# Side-chain replacements in a minibinder for N-acetylmuramoyl-L-alanine amidase

The target is N-acetylmuramoyl-L-alanine amidase.

Target sequence: MNKPTYIIIHCSATREDKDFTEKQIDDSHVTRGFGKWGYHYYIRKDGRVIPMRAENEVGAHDNFIVPGTNTSYNRCSIGICYEGGLDKNGKAKDTRTDAQKKAMRELVQDICHRHDIIDILGHRDTSPDKNGNGIVEKCEWMKECPCFDVKSEFTSFLPPVIVRP

Starting binder sequence: QKFTKKEKKRIAKLIDELEKIYIKGAEKLKKIEKKMPKAYYSSRMILIQALRLIEMLKPVSKKSLKEVLETVKQFYKYNKKGLKFIFSQ

This is the structural model for those sequences.
Amino acid sequence: MNKPTYIIIHCSATREDKDFTEKQIDDSHVTRGFGKWGYHYYIRKDGRVIPMRAENEVGAHDNFIVPGTNTSYNRCSIGICYEGGLDKNGKAKDTRTDAQKKAMRELVQDICHRHDIIDILGHRDTSPDKNGNGIVEKCEWMKECPCFDVKSEFTSFLPPVIVRP
Amino acid sequence: QKFTKKEKKRIAKLIDELEKIYIKGAEKLKKIEKKMPKAYYSSRMILIQALRLIEMLKPVSKKSLKEVLETVKQFYKYNKKGLKFIFSQ
Repeated sequence: MNKPTYIIIHCSATREDKDFTEKQIDDSHVTRGFGKWGYHYYIRKDGRVIPMRAENEVGAHDNFIVPGTNTSYNRCSIGICYEGGLDKNGKAKDTRTDAQKKAMRELVQDICHRHDIIDILGHRDTSPDKNGNGIVEKCEWMKECPCFDVKSEFTSFLPPVIVRP
Repeated sequence: QKFTKKEKKRIAKLIDELEKIYIKGAEKLKKIEKKMPKAYYSSRMILIQALRLIEMLKPVSKKSLKEVLETVKQFYKYNKKGLKFIFSQ
């Protein structure tokens, strides 16, 4: 059973000038042998929020380990994917439409009201800190998804960690 | 992360105290959720701060220890009245 304490934001890694439907995502996950939707929510370019997996179900969207534990994010998070993430030339870009930005903010706020969320992360923020310096090192796709700075955008949705360096 | 025996014991003690705050505080807050919704919400934010501190402490490194310990100190300082309220319920 999933006990959500994180929100993990993804993108579909598709071009902003193309559609990538919830059926196409489902077919993609079946092809890769997952058998079910990886994300809990999918946000179409017009801002529709499509529930893909019940919130209490373990996800299949992020297999990295929560630091200091033996638990994957799949077992303790809500996965939200937005349609997009690449410009028309296939280059990483924050392609979220105004409708998607609004829908994402409302969905994240609603989840935070219903669950004790302790952090809101982009997919790229969950890869291991290989050098132990507190900075997540990124390579290839892990440098990009979800193609915008989730931590910066959503920090105000969380109670502050009172730090005065 | 090579901590001394003393440092490991201190980190473990802080995590245990914060976990107790969250668990026991959550039980206290059930009593006021409907009758005092503003107090419930502000108190819940304090408990979520405790969870966030545990997240910082579990993977803490020698390099970050001083900063994280200061953050824990400020948590208790700034939330002294709120914690007293929660545990008086």

All structures and binding outcomes here are computed predictions, not measurements.

## Round 1: R44L and E55R

Problem: Could R44L and E55R boost binding?

Solution: No, predicted binding falls sharply. In the starting baseline, binder Arg44 forms a salt bridge with target Asp116 and hydrogen-bonds to the backbone of Cys112 and His115, which leucine's side chain cannot do. Binder Glu55 hydrogen-bonds to target Tyr6, so either replacement may be responsible.

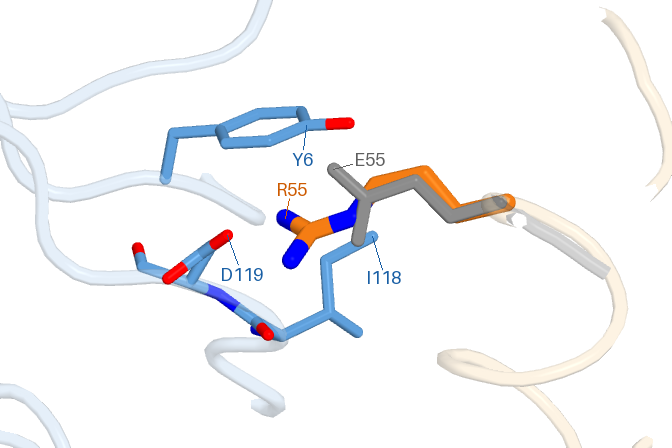
E55R on the baseline pose near target Tyr6, Ile118 and Asp119, with the old side chain gray, the new orange and target residues blue. The close-ups each come from a single predicted structure, whose polar contacts are dashed; only those that persist from model to model count as bonds in the text.

## Round 2: R44E, E55Y and K63Q

Problem: Are R44E, E55Y and K63Q an upgrade over the baseline?

Solution: No, they are a large predicted downgrade. Binder Glu44 would face target Asp116, probably turning attraction into repulsion. Binder Lys63 has no steady contact to lose, and the effect of E55Y cannot be separated.

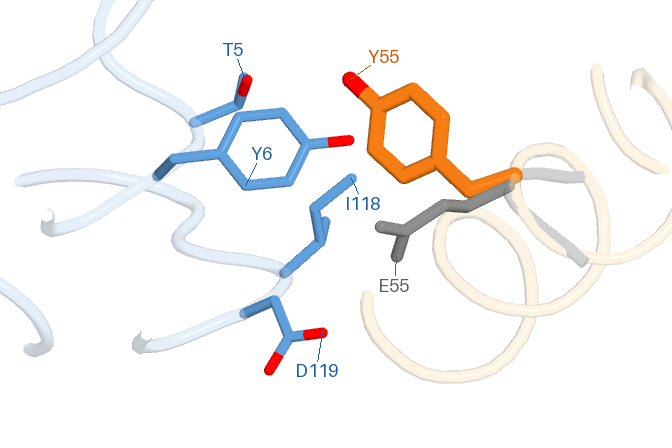
E55Y on the baseline pose near target Tyr6, Ile118 and Asp119.

## Round 3: M45W and Q49M

Problem: Would M45W and Q49M tighten or loosen the grip on the target?

Solution: Loosen it greatly, by prediction. Binder Met45 and Gln49 both rest against target Pro159. Tryptophan may crowd that proline, while methionine gives up glutamine's polar amide.

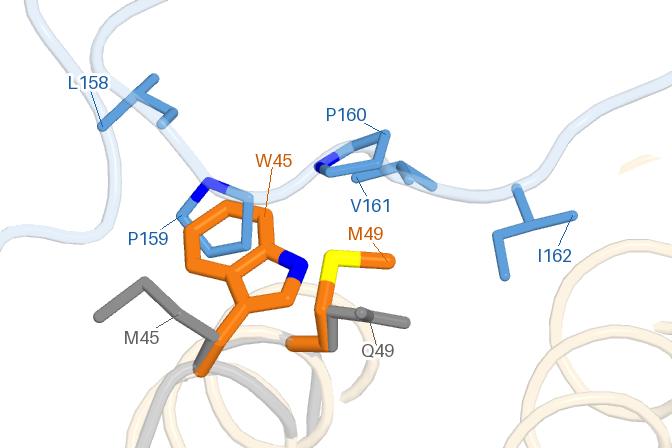
M45W and Q49M on the baseline pose along target Leu158 to Ile162.

## Round 4: F3I and T71S

Problem: Do F3I and T71S improve affinity?

Solution: Yes, predicted affinity improves greatly, and both enter the baseline. Binder position 3 has no steady contact before or after. Binder Thr71 leans on target Val163, whereas the smaller serine only grazes Val161 to Val163.

Elsewhere, binder Gln49 gains a hydrogen bond to the backbone of target Pro160, and binder Leu53 and Lys58 meet target Val161 and Gly68, respectively. The binder may settle differently, though neither replacement alone can be credited.

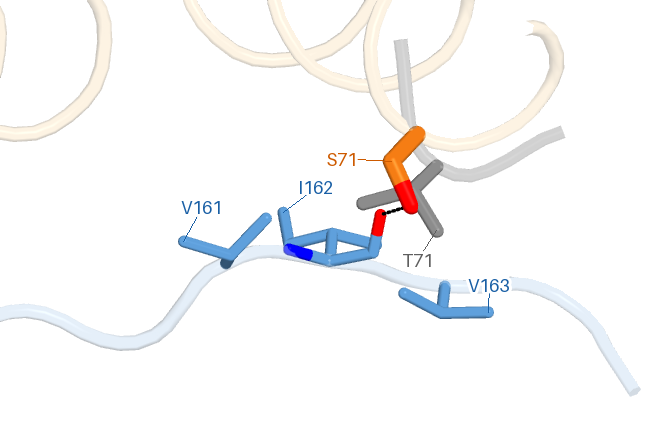
T71S beside target Val161, Ile162 and Val163.

## Round 5: Y22R and E70Q

Problem: Could Y22R and E70Q strengthen binding?

Solution: No, modelled binding is far weaker. Binder Tyr22 lies against target Asp116 and hydrogen-bonds to it, while binder Glu70 has no lasting contact. Arginine complements aspartate's charge, so tyrosine's shape may be what matters.

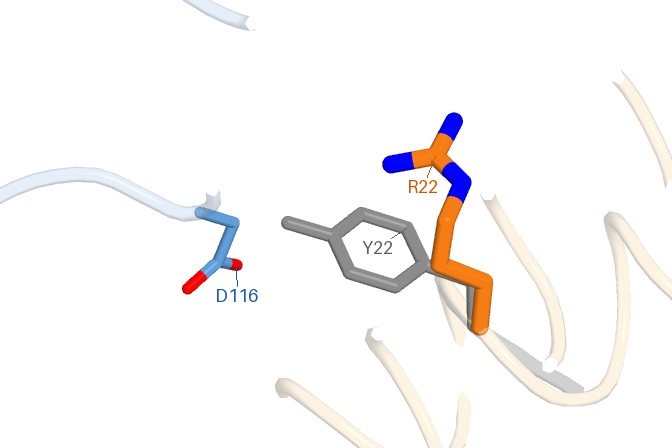
Y22R on the baseline pose near target Asp116.

## Round 6: E55F, M56K and S71E

Problem: Are E55F, M56K and S71E a step up?

Solution: No, they are a large predicted step down. Phenylalanine cannot keep binder Glu55's hydrogen bond to target Tyr6. The other replacements put charges beside hydrophobic target Val161 to Val163. With no reliable pose, the cause stays open.

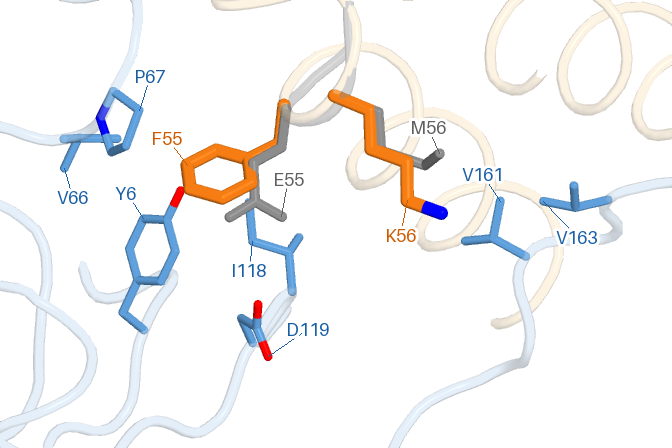
E55F and M56K on the baseline pose near target Tyr6, Ile118 and Val161.

## Round 7: R52D, E55R and K58L

Problem: Would R52D, E55R and K58L tighten or loosen the grip?

Solution: Loosen it severely, in the model. Binder Arg52 hydrogen-bonds to the backbone of target Ile118 and Pro159, linking two target loops. Short, acidic aspartate probably cannot do so, although the binder's contacts with target Tyr6 and Gly68, from positions 55 and 58, are also at stake.

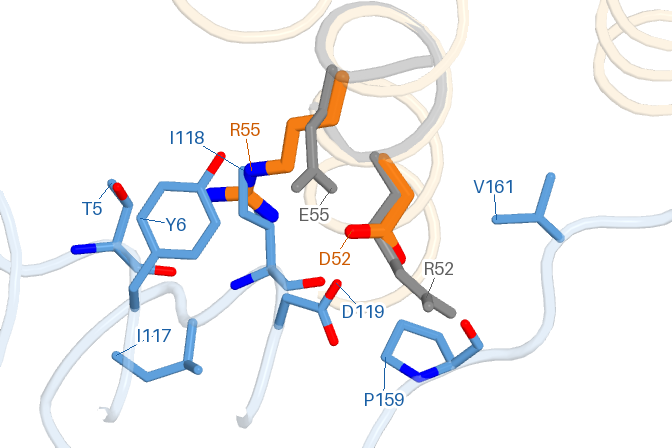
R52D and E55R on the baseline pose near target Tyr6, Ile118 and Pro159.

## Round 8: L51F and E70Y

Problem: Do L51F and E70Y raise affinity?

Solution: No, computed affinity drops steeply. Binder Leu51 sits against target Ile118, where a rigid aromatic ring may fit poorly. Binder Glu70 has no steady partner, but its replacement could also contribute.

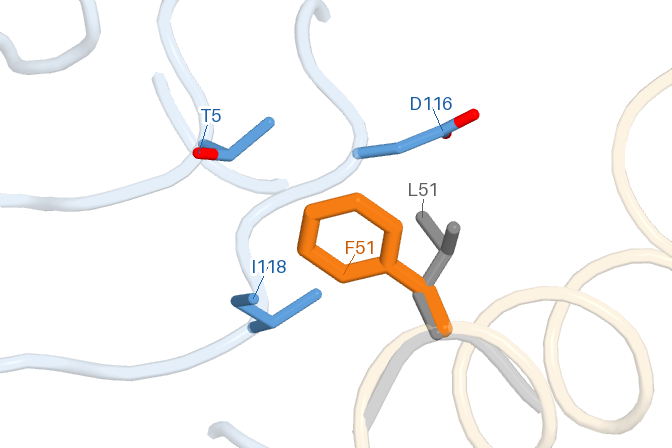
L51F on the baseline pose near target Thr5, Asp116 and Ile118.

## Round 9: Y22F, E55D and K58R

Problem: Could Y22F, E55D and K58R boost binding?

Solution: No, expected binding is much weaker. The binder loses the hydroxyl that bonds to target Asp116, shortens the acid reaching target Tyr6, and enlarges the side chain beside target Gly68. Even conservative replacements may upset precise geometry.

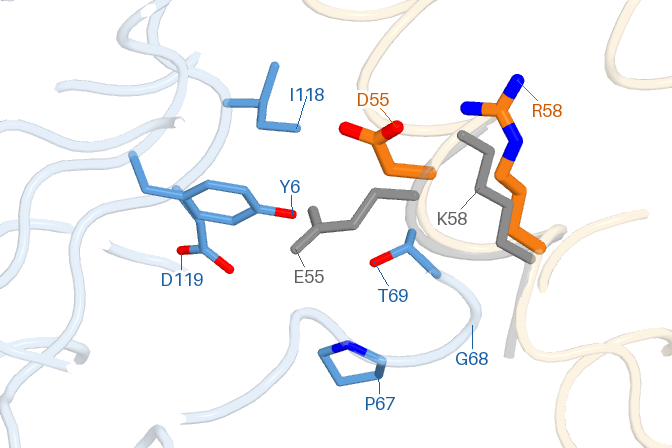
E55D and K58R on the baseline pose near target Tyr6, Gly68 and Ile118.

## Round 10: Q49I and Q74M

Problem: Are Q49I and Q74M an upgrade?

Solution: No, they are a major predicted downgrade. Binder Gln49 touches target Pro159 and hydrogen-bonds to the Pro160 backbone. Branched, nonpolar isoleucine may suit this spot poorly. Binder Gln74 has no steady contact in this baseline, so its part is unclear.

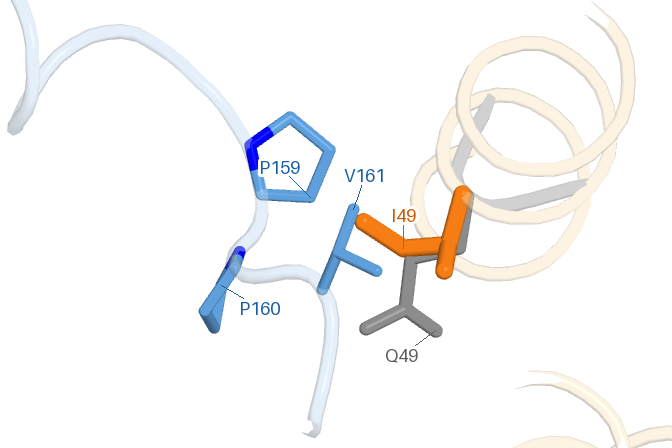
Q49I on the baseline pose near target Pro159, Pro160 and Val161.

## Round 11: R44I, E70K and S71D

Problem: Would R44I, E70K and S71D tighten or loosen the hold?

Solution: Loosen it greatly, by prediction. Binder Arg44 now bonds to the backbone of target His113 alongside its earlier partners, and isoleucine offers none of these polar links. That seems the likeliest cause, since binder positions 70 and 71 have little contact to lose.

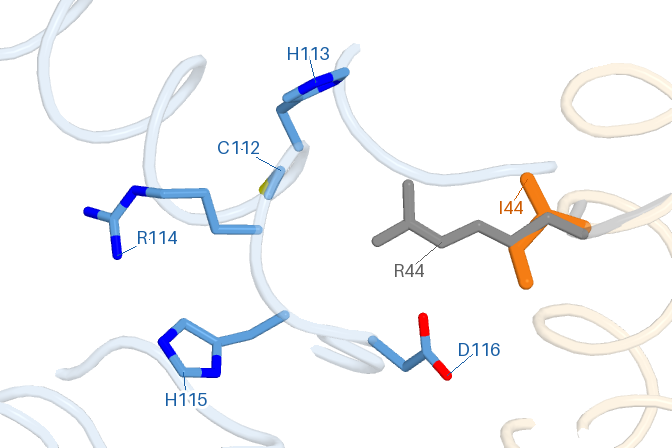
R44I on the baseline pose beside target Cys112 to Asp116.

## Round 12: R44S, I48V and P59M

Problem: Do R44S, I48V and P59M improve affinity?

Solution: No, predicted affinity falls heavily. Serine probably cannot span binder Arg44's network. Valine also trims the binder's bulk against target Asp116 and Pro159, while methionine replaces a rigid loop proline touching target Pro67.

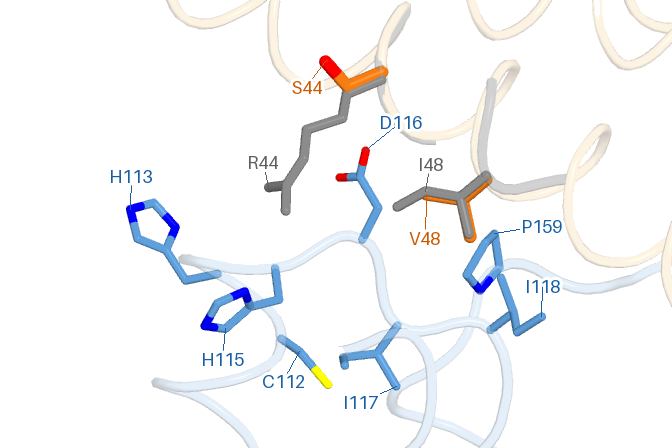
R44S and I48V on the baseline pose near target His115, Asp116 and Pro159.

## Round 13: E55Y, E70D and S71T

Problem: Could E55Y, E70D and S71T strengthen binding?

Solution: Yes, predicted binding improves, and all three join the baseline. Binder Tyr55 gives up the bond to target Tyr6 but keeps Ile118 and adds Val66. It also removes a negative charge near target Asp119, plausibly easing repulsion. This points toward R44E as the trouble in round 2.

Binder Thr71 again rests on target Val163, binder Asp70 has no steady contact, and binder Leu53 loses target Val161.

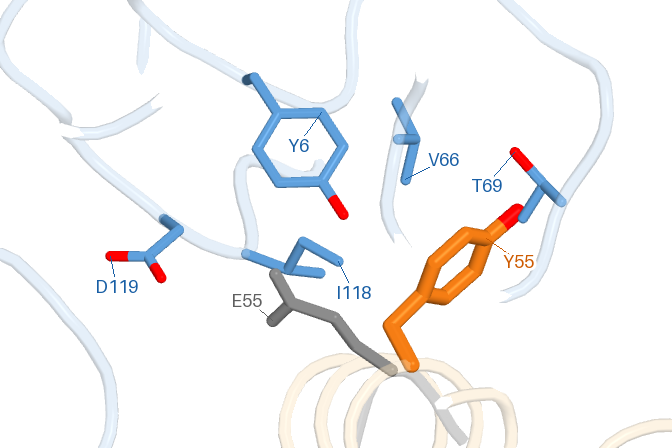
E55Y among target Tyr6, Val66, Thr69, Ile118 and Asp119.

## Round 14: Y22K, Q49I and K58H

Problem: Are Y22K, Q49I and K58H an upgrade?

Solution: No, they are a steep computed downgrade. The original binder residues meet target Asp116, Pro159 and Gly68, respectively. The result echoes rounds 5 and 10, suggesting that binder Tyr22 and Gln49 are worth keeping, without isolating either.

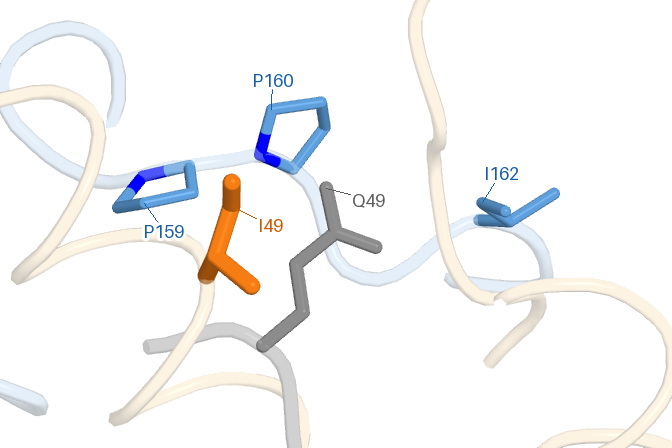
Q49I on the baseline pose near target Pro159, Pro160 and Ile162.

## Round 15: A26K and T71S

Problem: Would A26K and T71S tighten or loosen the grip?

Solution: Tighten it, in the model, and both carry forward. Binder Ala26 has no steady contact, but the long, positive lysine forms a salt bridge with target Asp116. Binder Ser71 trades threonine's packing for hydrogen bonds to the backbone of target Ile162 and Val163. Serine lacks those bonds in round 4, so its role seems to depend on context.

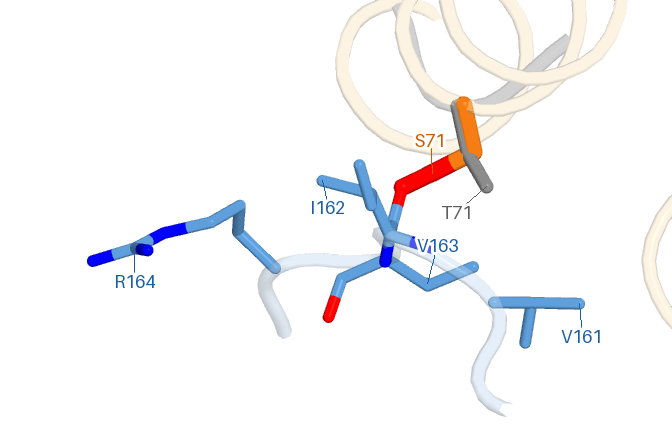
T71S beside target Val161 to Arg164.

## Round 16: M45Y and M56K

Problem: Do M45Y and M56K raise affinity?

Solution: No, predicted affinity stays about level, and the baseline stands. Binder Tyr45 keeps target Pro159 and adds Pro160, while binder Tyr41 gains a hydrogen bond and packing with target His113. Binder Lys56 touches target Val161 as methionine does, perhaps through its hydrocarbon stem. The added contacts bring no clear benefit.

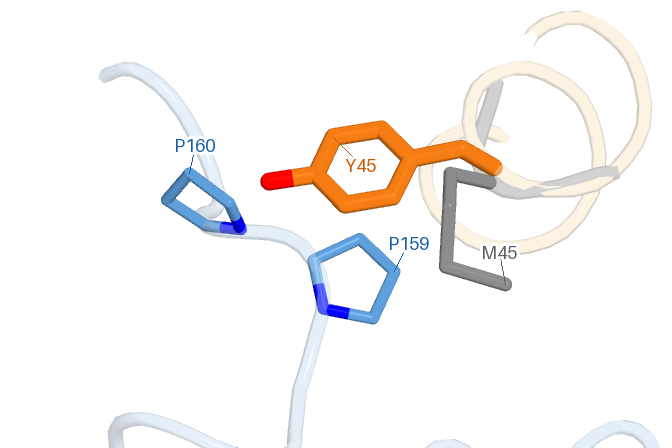
M45Y beside target Pro159 and Pro160.

## What this target wants from a binder

The best design comes from round 15. It carries F3I, A26K, E55Y, E70D and T71S, and is predicted to bind far better than the start.

Its sequence: QKITKKEKKRIAKLIDELEKIYIKGKEKLKKIEKKMPKAYYSSRMILIQALRLIYMLKPVSKKSLKEVLDSVKQFYKYNKKGLKFIFSQ

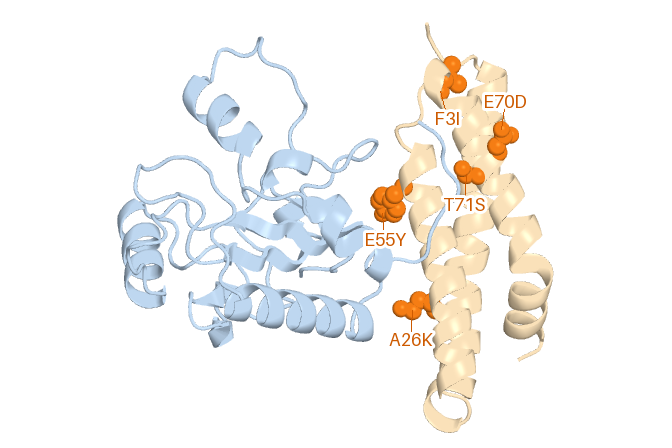
The final complex, with the target pale blue, the binder pale orange and side chains that differ from the start as orange spheres.

The predictions favor surrounding target Asp116 with a tyrosine at binder position 22, a lysine at 26 and an arginine at 44. Long hydrogen-bond donors, the binder's Arg44, Gln49 and Arg52, reach the target's backbone, as does the small Ser71.

They also favor hydrophobic cover: binder Ile48, Leu51 and Tyr55 on target Ile118, binder Met45 on target Pro159, and binder Leu53 and Met56 on target Val161. Binder Gln74 and Tyr78 lie against target Ile162.

On the binder, the predictions argue against replacing Tyr22, Arg44, Gln49 or Arg52, placing phenylalanine at 51, or putting an acid at 71. Each warning is an inference from replacements made in combination.